# Mutations in a minibinder against adenine phosphoribosyltransferase

The target was adenine phosphoribosyltransferase from Acidovorax sp.

Target sequence: MTALSVNDYLRQHIRTVPDWPAPGVQFRDITPLLQNPKVFRVLIDAFVHRYMDRALRPDVVAGLDARGFILGAVVAYELNVGFVPIRKKGKLPFTTVEETYELEYGSATVELHADAVQPGDRVLLIDDLIATGGTMMAGKKLLEKLGATVMEGAAIVDLPELGGSERLRASGLPLYTLVDFSGH

Starting binder sequence: NEYLRLIKRIFERLLDTFFFFSGGDHEEARRVIRKGRKLIKKAVDDDDEDELLESFKEIYPEVMKIRIQ

The two are predicted to dock like this:
């Protein structure tokens, strides 16, 4: 009998909501994890433990709209680095750069402040979940437009059968995720 | 040494929050916390950030094992 791992512990607090937001979708809801202060701190400590290492410590953390903001801001705070949001087009004031990517139907555009990072910055790019990988790929491209290096992409949940994590790794982006779900 | 101070802060916070949330396993948690604080003091006295990081890596799994059970 195997001892419970940190990742298995975290998995126990992720709710699966069937057929949301659409039929056939298995939504992996992290809200119970965030609501429990003991579990939430274990989650944050896992990312801080990895990224406090000198070899992996970023200069700045970028979070993807909208659930990437929660994890990303707390990790940045704990590491004593800055946080920058990547948002859907139209949500950021001031001067931005943008990147458009394809969806199953249509396209989407994300934006980043033109002064969010400096050339040569090492960026940790965070979201709550990797599904198709489109949003994270667009975020990577935005940060690269500003001369930064996206040192790693991170998320709580990976859905590898949707192909996003494979595609992201193939683009040269290393990934760190805690929990996999098969079957969506 | 800014990196030393960062690691020290993170390590101390891990131990403090561990004490806060570990009410039911007081004796075992207390032993891990004392061990961790001794390692912090030694590495800080040595002004050795690599020693401090290695000490954190030693204590972190001991803390998590108790926290998740």
């Amino acid at each position: 009998m195997t001892a419970l791992s940190v990742n298995d512990y975290l998995r126990q607090h992720i709710r699966t909501v069937p057929d949301w937001p659409a039929p056939g979708v298995q939504f992996r809801d992290i809200t119970p994890l965030l609501q429990n202060p003991k579990v939430f701190r274990v989650l944050i400590d896992a990312f801080v433990h990895r990224y406090m290492d000198r070899a992996l410590r970023p200069d700045v953390v970028a979070g993807l709209d909208a659930r990437g903001f929660i994890l990303g801001a707390v990790v940045a705070y704990e590491l004593n680095v800055g946080f920058v949001p990547i948002r859907k087009k139209g949500k950021l004031p001031f001067t931005t750069v943008e990147e458009t990517y394809e969806l199953e139907y249509g396209s989407a555009t994300v934006e980043l402040h033109a002064d969010a990072v400096q050339p040569g910055d090492r960026v940790l790019l965070i979201d709550d979940l990797i599904a198709t990988g489109g949003t994270m790929m667009a975020g990577k491209k935005l940060l690269e437009k500003l001369g930064a290096t996206v040192m790693e992409g991170a998320a709580i949940v990976d859905l590898p059968e949707l192909g996003g994590s494979e595609r992201l790794r193939a683009s040269g982006l290393p990934l760190y995720t805690l929990v996999d779900f098969s079957g969506h | 040494n800014e990196y030393l101070r960062l690691i020290k802060r993170i390590f101390e916070r891990l131990l403090d929050t561990f004490f806060f949330f570990s009410g039911g396993d007081h004796e075992e948690a207390r032993r891990v916390i004392r061990k961790g604080r001794k390692l912090i003091k030694k590495a800080v006295d040595d002004d050795d950030e690599d020693e401090l990081l290695e000490s954190f890596k030693e204590i972190y799994p001991e803390v998590m094992k108790i926290r998740i059970q």

All structures and binding effects were computed, not measured, and may be mistaken.

1. The starting design was the reference for L6A+F56V+Y60Q+I68T. Binder Leu6 had touched target Arg57 and Leu79, Phe56 and Tyr60 had flanked target His49, and Ile68 had rested against target Leu4, Ser5, Val6 and Tyr9. The modelled interaction became much weaker. No reliable bound arrangement emerged, possibly because several nonpolar contacts shrank at once.

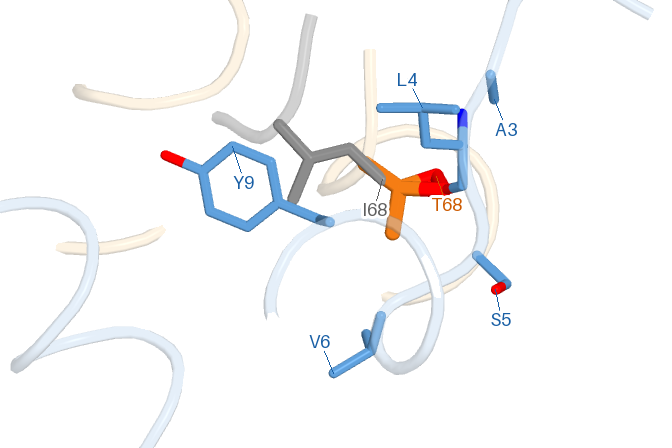
I68T beside target Leu4, Val6 and Tyr9, with the old side chain gray, the new one orange and target residues blue. The close-ups each come from a single predicted structure, whose polar contacts are dashed; the discussion ignores those that don't recur across predictions.

2. I7K+F21W+E49A+I68E altered the binder's contacts with target Met52 (from Ile7), Pro37, Lys38 and Arg41 (from Phe21), Arg54 (from Glu49) and the Val6 patch (from Ile68). The combination was predicted to be very harmful. The mutant could not be placed with confidence, perhaps because two interface isoleucines had become charged.

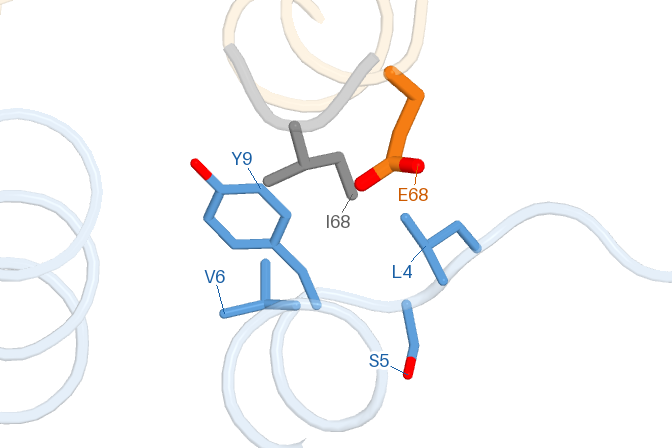
I68E, overlaid on the reference pose, near target Leu4, Ser5, Val6 and Tyr9.

3. In L6V+Y60E+M64I+I68R, binder Leu6 had met target Arg57 and Leu79, Tyr60 target Asp45 and His49, Met64 target Val6 and Val42, and Ile68 the target's Val6 patch. Predicted binding weakened sharply. Binder Glu60 hydrogen-bonded to target His49, but Ile64 had no stable partner and Arg68 reached only target Ala3 and Leu4. Poorer coverage of the target's valines may have contributed, as may binder Tyr3 losing its hydrogen bonds.

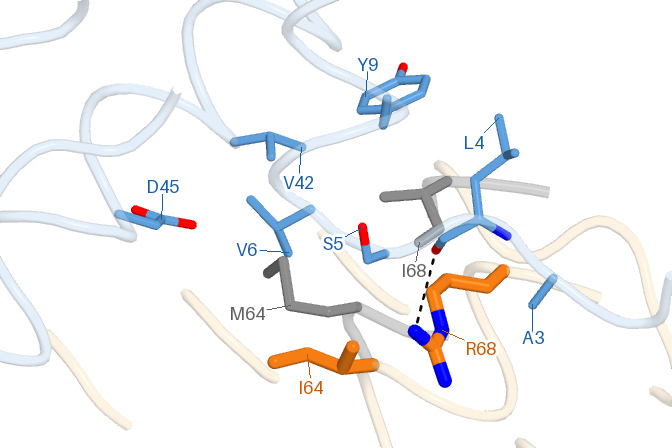
I68R and M64I with target Ala3, Leu4, Val6, Tyr9 and Val42.

4. Y3W replaced a binder tyrosine that hydrogen-bonded to the backbone of target Met52 and Arg54 and leaned on Arg54. The mutation was computed to be unfavorable. Binder Trp3 lay against target Arg57 and made neither bond, suggesting that the tyrosine hydroxyl was worth more here than a larger ring.

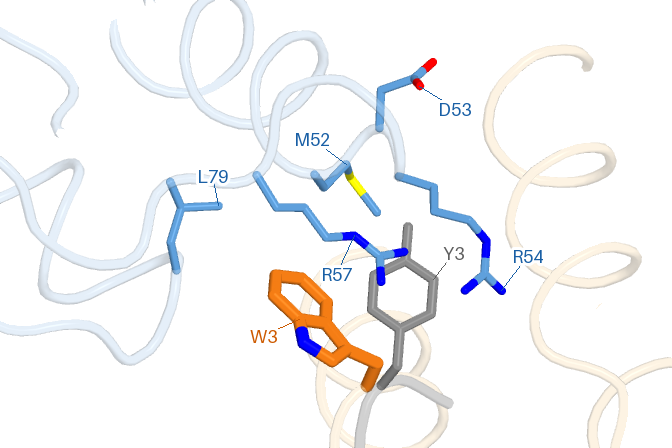
Y3W among target Met52, Arg54 and Arg57.

5. T17E changed binder Thr17, which touched target Arg41. It was predicted to be harmless but no help, and the starting design remained the reference. Binder Glu17 kept the contact and added a salt bridge to that arginine, but also approached target Asp45, so attraction and repulsion may have cancelled.

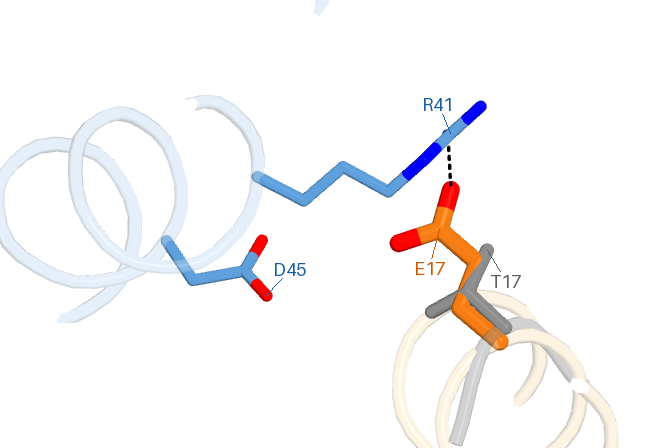
T17E with target Arg41 and Asp45.

6. I7E put a carboxylate where binder Ile7 had met target Met52. The modelled interaction got far weaker. Binder Glu7 still touched the methionine and formed a salt bridge with target Arg57, while binder Tyr3 lost both hydrogen bonds and its contact with target Arg54. The ion pair apparently could not repay that disruption and the cost of holding a charge against a nonpolar side chain.

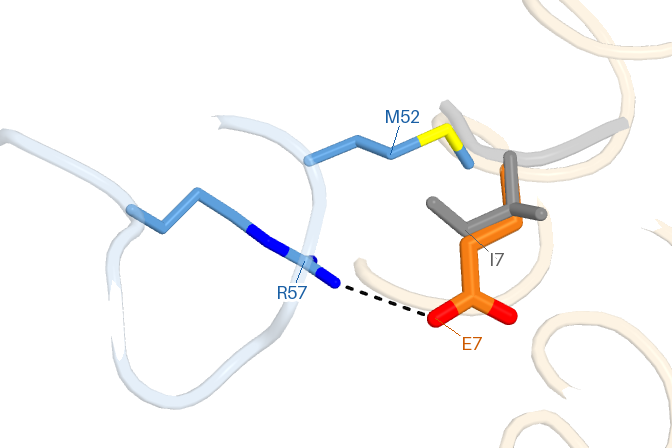
I7E with target Met52 and Arg57.

7. Before I10P+L14Y+E49R+L53F, binder Ile10 had covered target Val48 and Met52, Leu14 had grazed target Asp45, Glu49 had paired with target Arg54, and Leu53 had touched target Met52. The set was computed to be highly unfavorable. It gave no dependable complex. Proline may have distorted the binder's first helix, and binder Arg49 may have repelled target Arg54.

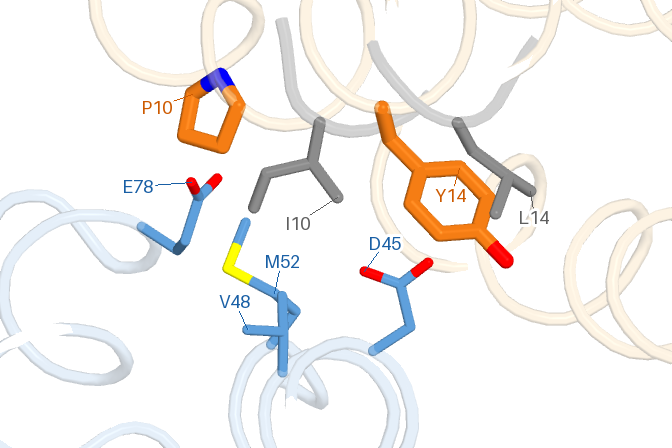
I10P and L14Y near target Asp45, Val48, Met52 and Glu78.

8. R67M exchanged binder Arg67, which formed a salt bridge with target Asp45, for methionine. This was predicted to strengthen binding, and the mutant became the reference. Binder Met67 settled against target Lys38 and Val42, with a backbone hydrogen bond to that lysine. A flexible, uncharged side chain probably suited the valine and the lysine's hydrocarbon stem well enough to outweigh the lost salt bridge.

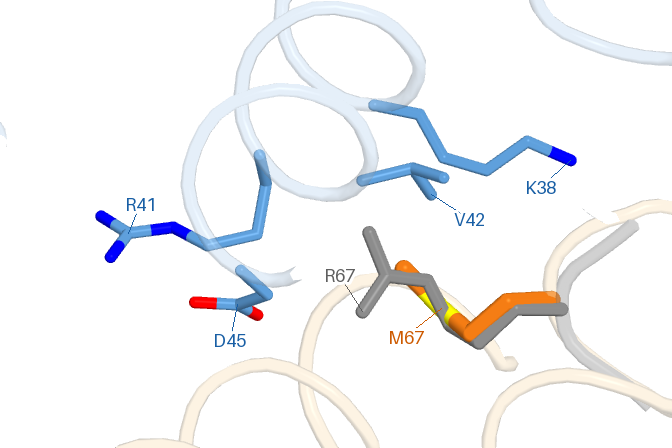
R67M with target Lys38, Val42 and Asp45.

9. I10S+T17D+L53F+M67R affected contacts with target Val48 and Met52 (from Ile10), Arg41 (from Thr17), Met52 and Asp53 (from Leu53), and Lys38 and Val42 (from Met67). Against the new reference, the modelled interaction was much weaker. Binder Ser10 only skimmed its partners, Phe53 kept both, and Asp17 paired with target Arg41 close to the like-charged Asp45. Reversing R67M and losing nonpolar bulk at binder position 10 were plausible causes.

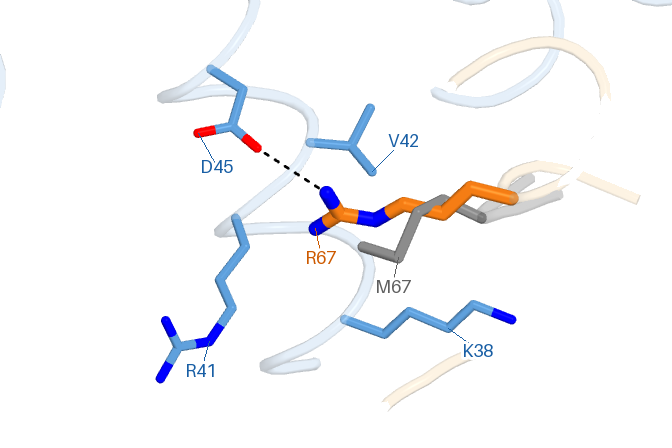
M67R beside target Lys38, Val42 and Asp45.

10. L14W+F21Q+Y60A+M64E replaced binder Leu14, loosely adjacent to target Asp45, along with Phe21, Tyr60 and Met64, whose target partners included Pro37, His49 and Val42, respectively. A large weakening of binding was predicted. Binder Trp14 hydrogen-bonded to target Asp45 and touched target His49, but Gln21 scarcely reached the target, Ala60 had no lasting contact, and Glu64 retained only target Val6. The tryptophan seemingly could not replace so much lost packing.

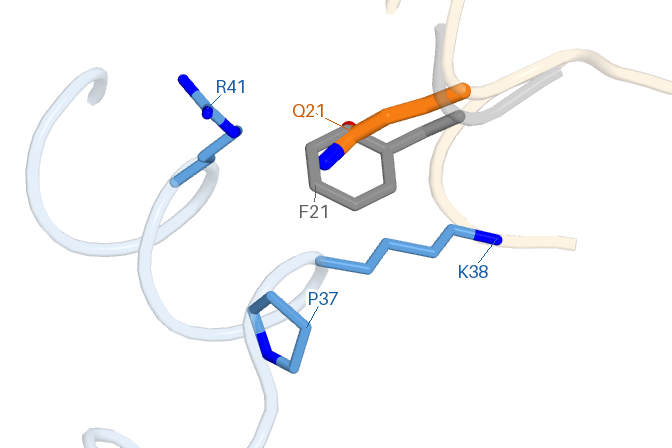
F21Q with target Pro37, Lys38 and Arg41.

11. Y3V+L6A+R13K+E49Y changed the binder's hydrogen-bonding Tyr3, its Leu6 against target Arg57 and Leu79, and its Arg13 and Glu49, which paired with target Glu78 and Arg54. These mutations were computed to be strongly unfavorable. Binder Val3 and Ala6 largely lost touch with the target, and Tyr49 met target Arg54 without a salt bridge. Binder Lys13 kept its ion pair but lay near positive target Arg41. As with Y3W, losing Tyr3 probably contributed.

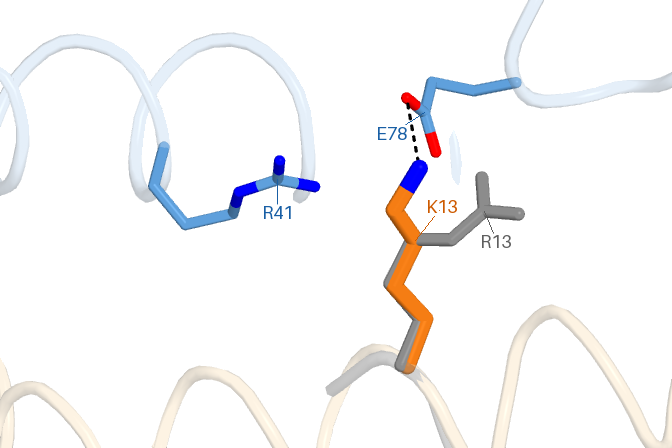
R13K with target Arg41 and Glu78.

12. I7V+I10T+M67R+I68V shortened binder Ile7 and Ile10 at target Met52 and Ile68 at the target's Val6 patch, and replaced Met67 beside target Lys38 and Val42. The mutant was predicted to bind far more weakly. Both new valines kept most or all contacts, whereas binder Thr10 lost target Val48 and Arg67 traded target Lys38 for Asp45. A polar residue at position 10 and the restored arginine were again the likelier causes.

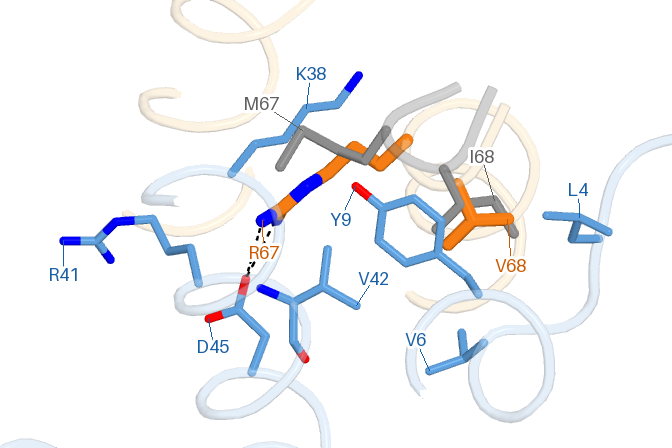
I68V and M67R near target Val6, Tyr9, Lys38, Val42 and Asp45.

13. L6I+R9Q+I10V+F56Y involved contacts with target Arg57 and Leu79 (from Leu6), the Glu78 backbone (from Arg9), Val48 and Met52 (from Ile10), and His49 and Met52 (from Phe56). The modelled interaction was about as strong as before, and the reference stood. Binder Ile6 shifted to target Met52, Gln9 hydrogen-bonded to target Asn80, and Tyr56 touched target His49. Binder Val10 kept both partners, unlike the similarly sized threonine, suggesting that nonpolar character mattered there.

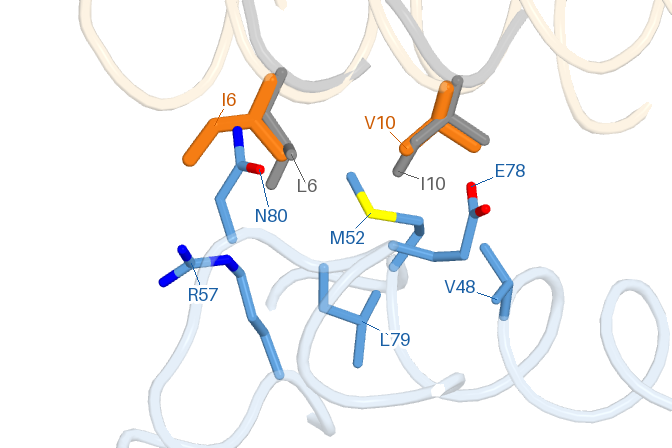
L6I and I10V with target Val48, Met52, Arg57 and Leu79.

14. In R9K+L14E+E49P+Q69M, binder Arg9 had bonded to the target Glu78 backbone and Glu49 to target Arg54, while Leu14 and Gln69 had merely brushed target Asp45 and Lys38. The set was predicted to be harmful. Binder Lys9 preserved its hydrogen bond and added one to target Asn80, while Met69 found no steady partner. Likely costs were the salt bridge lost with binder Pro49 and repulsion between binder Glu14 and target Asp45.

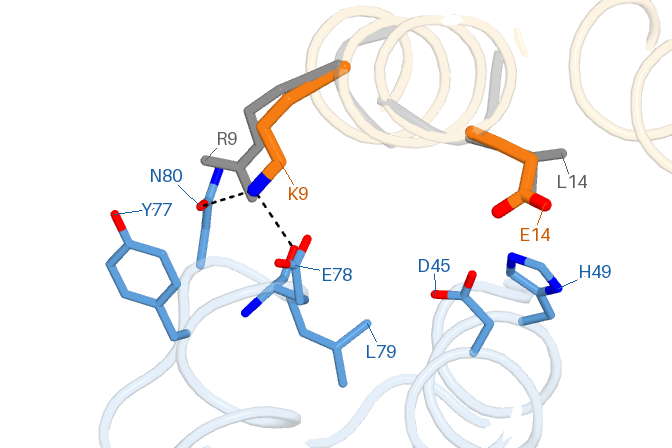
R9K and L14E with target Asp45, Glu78 and Asn80.

15. T17G+L53Y+F56Y+I68V altered binder Thr17 at target Arg41, Leu53 at target Met52 and Asp53, Phe56 at target His49 and Met52, and Ile68 at the target's Val6 patch. The modelled interaction got stronger, making this mutant the reference. Both tyrosines kept the earlier contacts, and Tyr56 added a hydrogen bond to target His49. Binder Gly17 hardly reached the target, Val68 gave up only target Ser5, and Glu2 gained a salt bridge to target Arg57 as Lys57 lost one to target Asp53. The new hydrogen bond may have helped, but it was absent with F56Y in mutant 13, and no mutation could be credited alone.

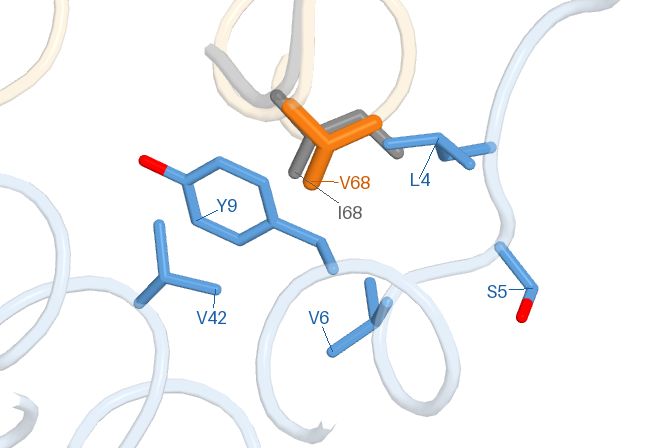
I68V with target Leu4, Ser5, Val6 and Tyr9.

Mutant 15 was the best design overall. It carried T17G+L53Y+F56Y+R67M+I68V, had a confidently modelled interface, and was predicted to bind much more strongly than the starting design.

Final binder sequence: NEYLRLIKRIFERLLDGFFFFSGGDHEEARRVIRKGRKLIKKAVDDDDEDELYESYKEIYPEVMKIMVQ

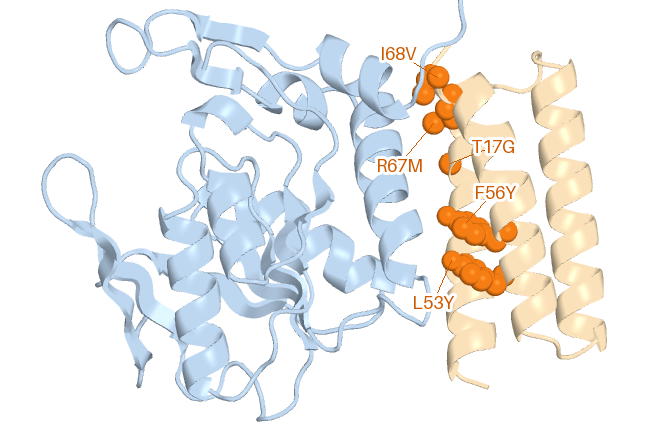
The final complex, with the target pale blue, the binder pale orange and side chains that differ from the start as orange spheres.

On the binder's first helix, the predictions favored Tyr3 for hydrogen bonds to the target backbone, and nonpolar side chains at positions 7 and 10 around target Met52 and Val48. On the third helix, they favored methionine over arginine at position 67, against target Lys38 and Val42. Of these, positions 3, 7 and 67 were supported by single mutations. Combined mutants pointed less directly to leucine or isoleucine at binder position 6, Phe21 beside target Pro37, Tyr53 at target Met52, Tyr56 and Tyr60 around target His49, and Met64 with valine or isoleucine at position 68 over target Val6. Binder Arg13 and Glu49 supplied charges complementary to target Glu78 and Arg54.

The predictions disfavored polar or charged replacements at the nonpolar contacts, smaller residues in place of the interface aromatics and, tentatively, proline within the helices. A new salt bridge brought no predicted gain when it sat beside a like charge or came at the expense of a nonpolar side chain.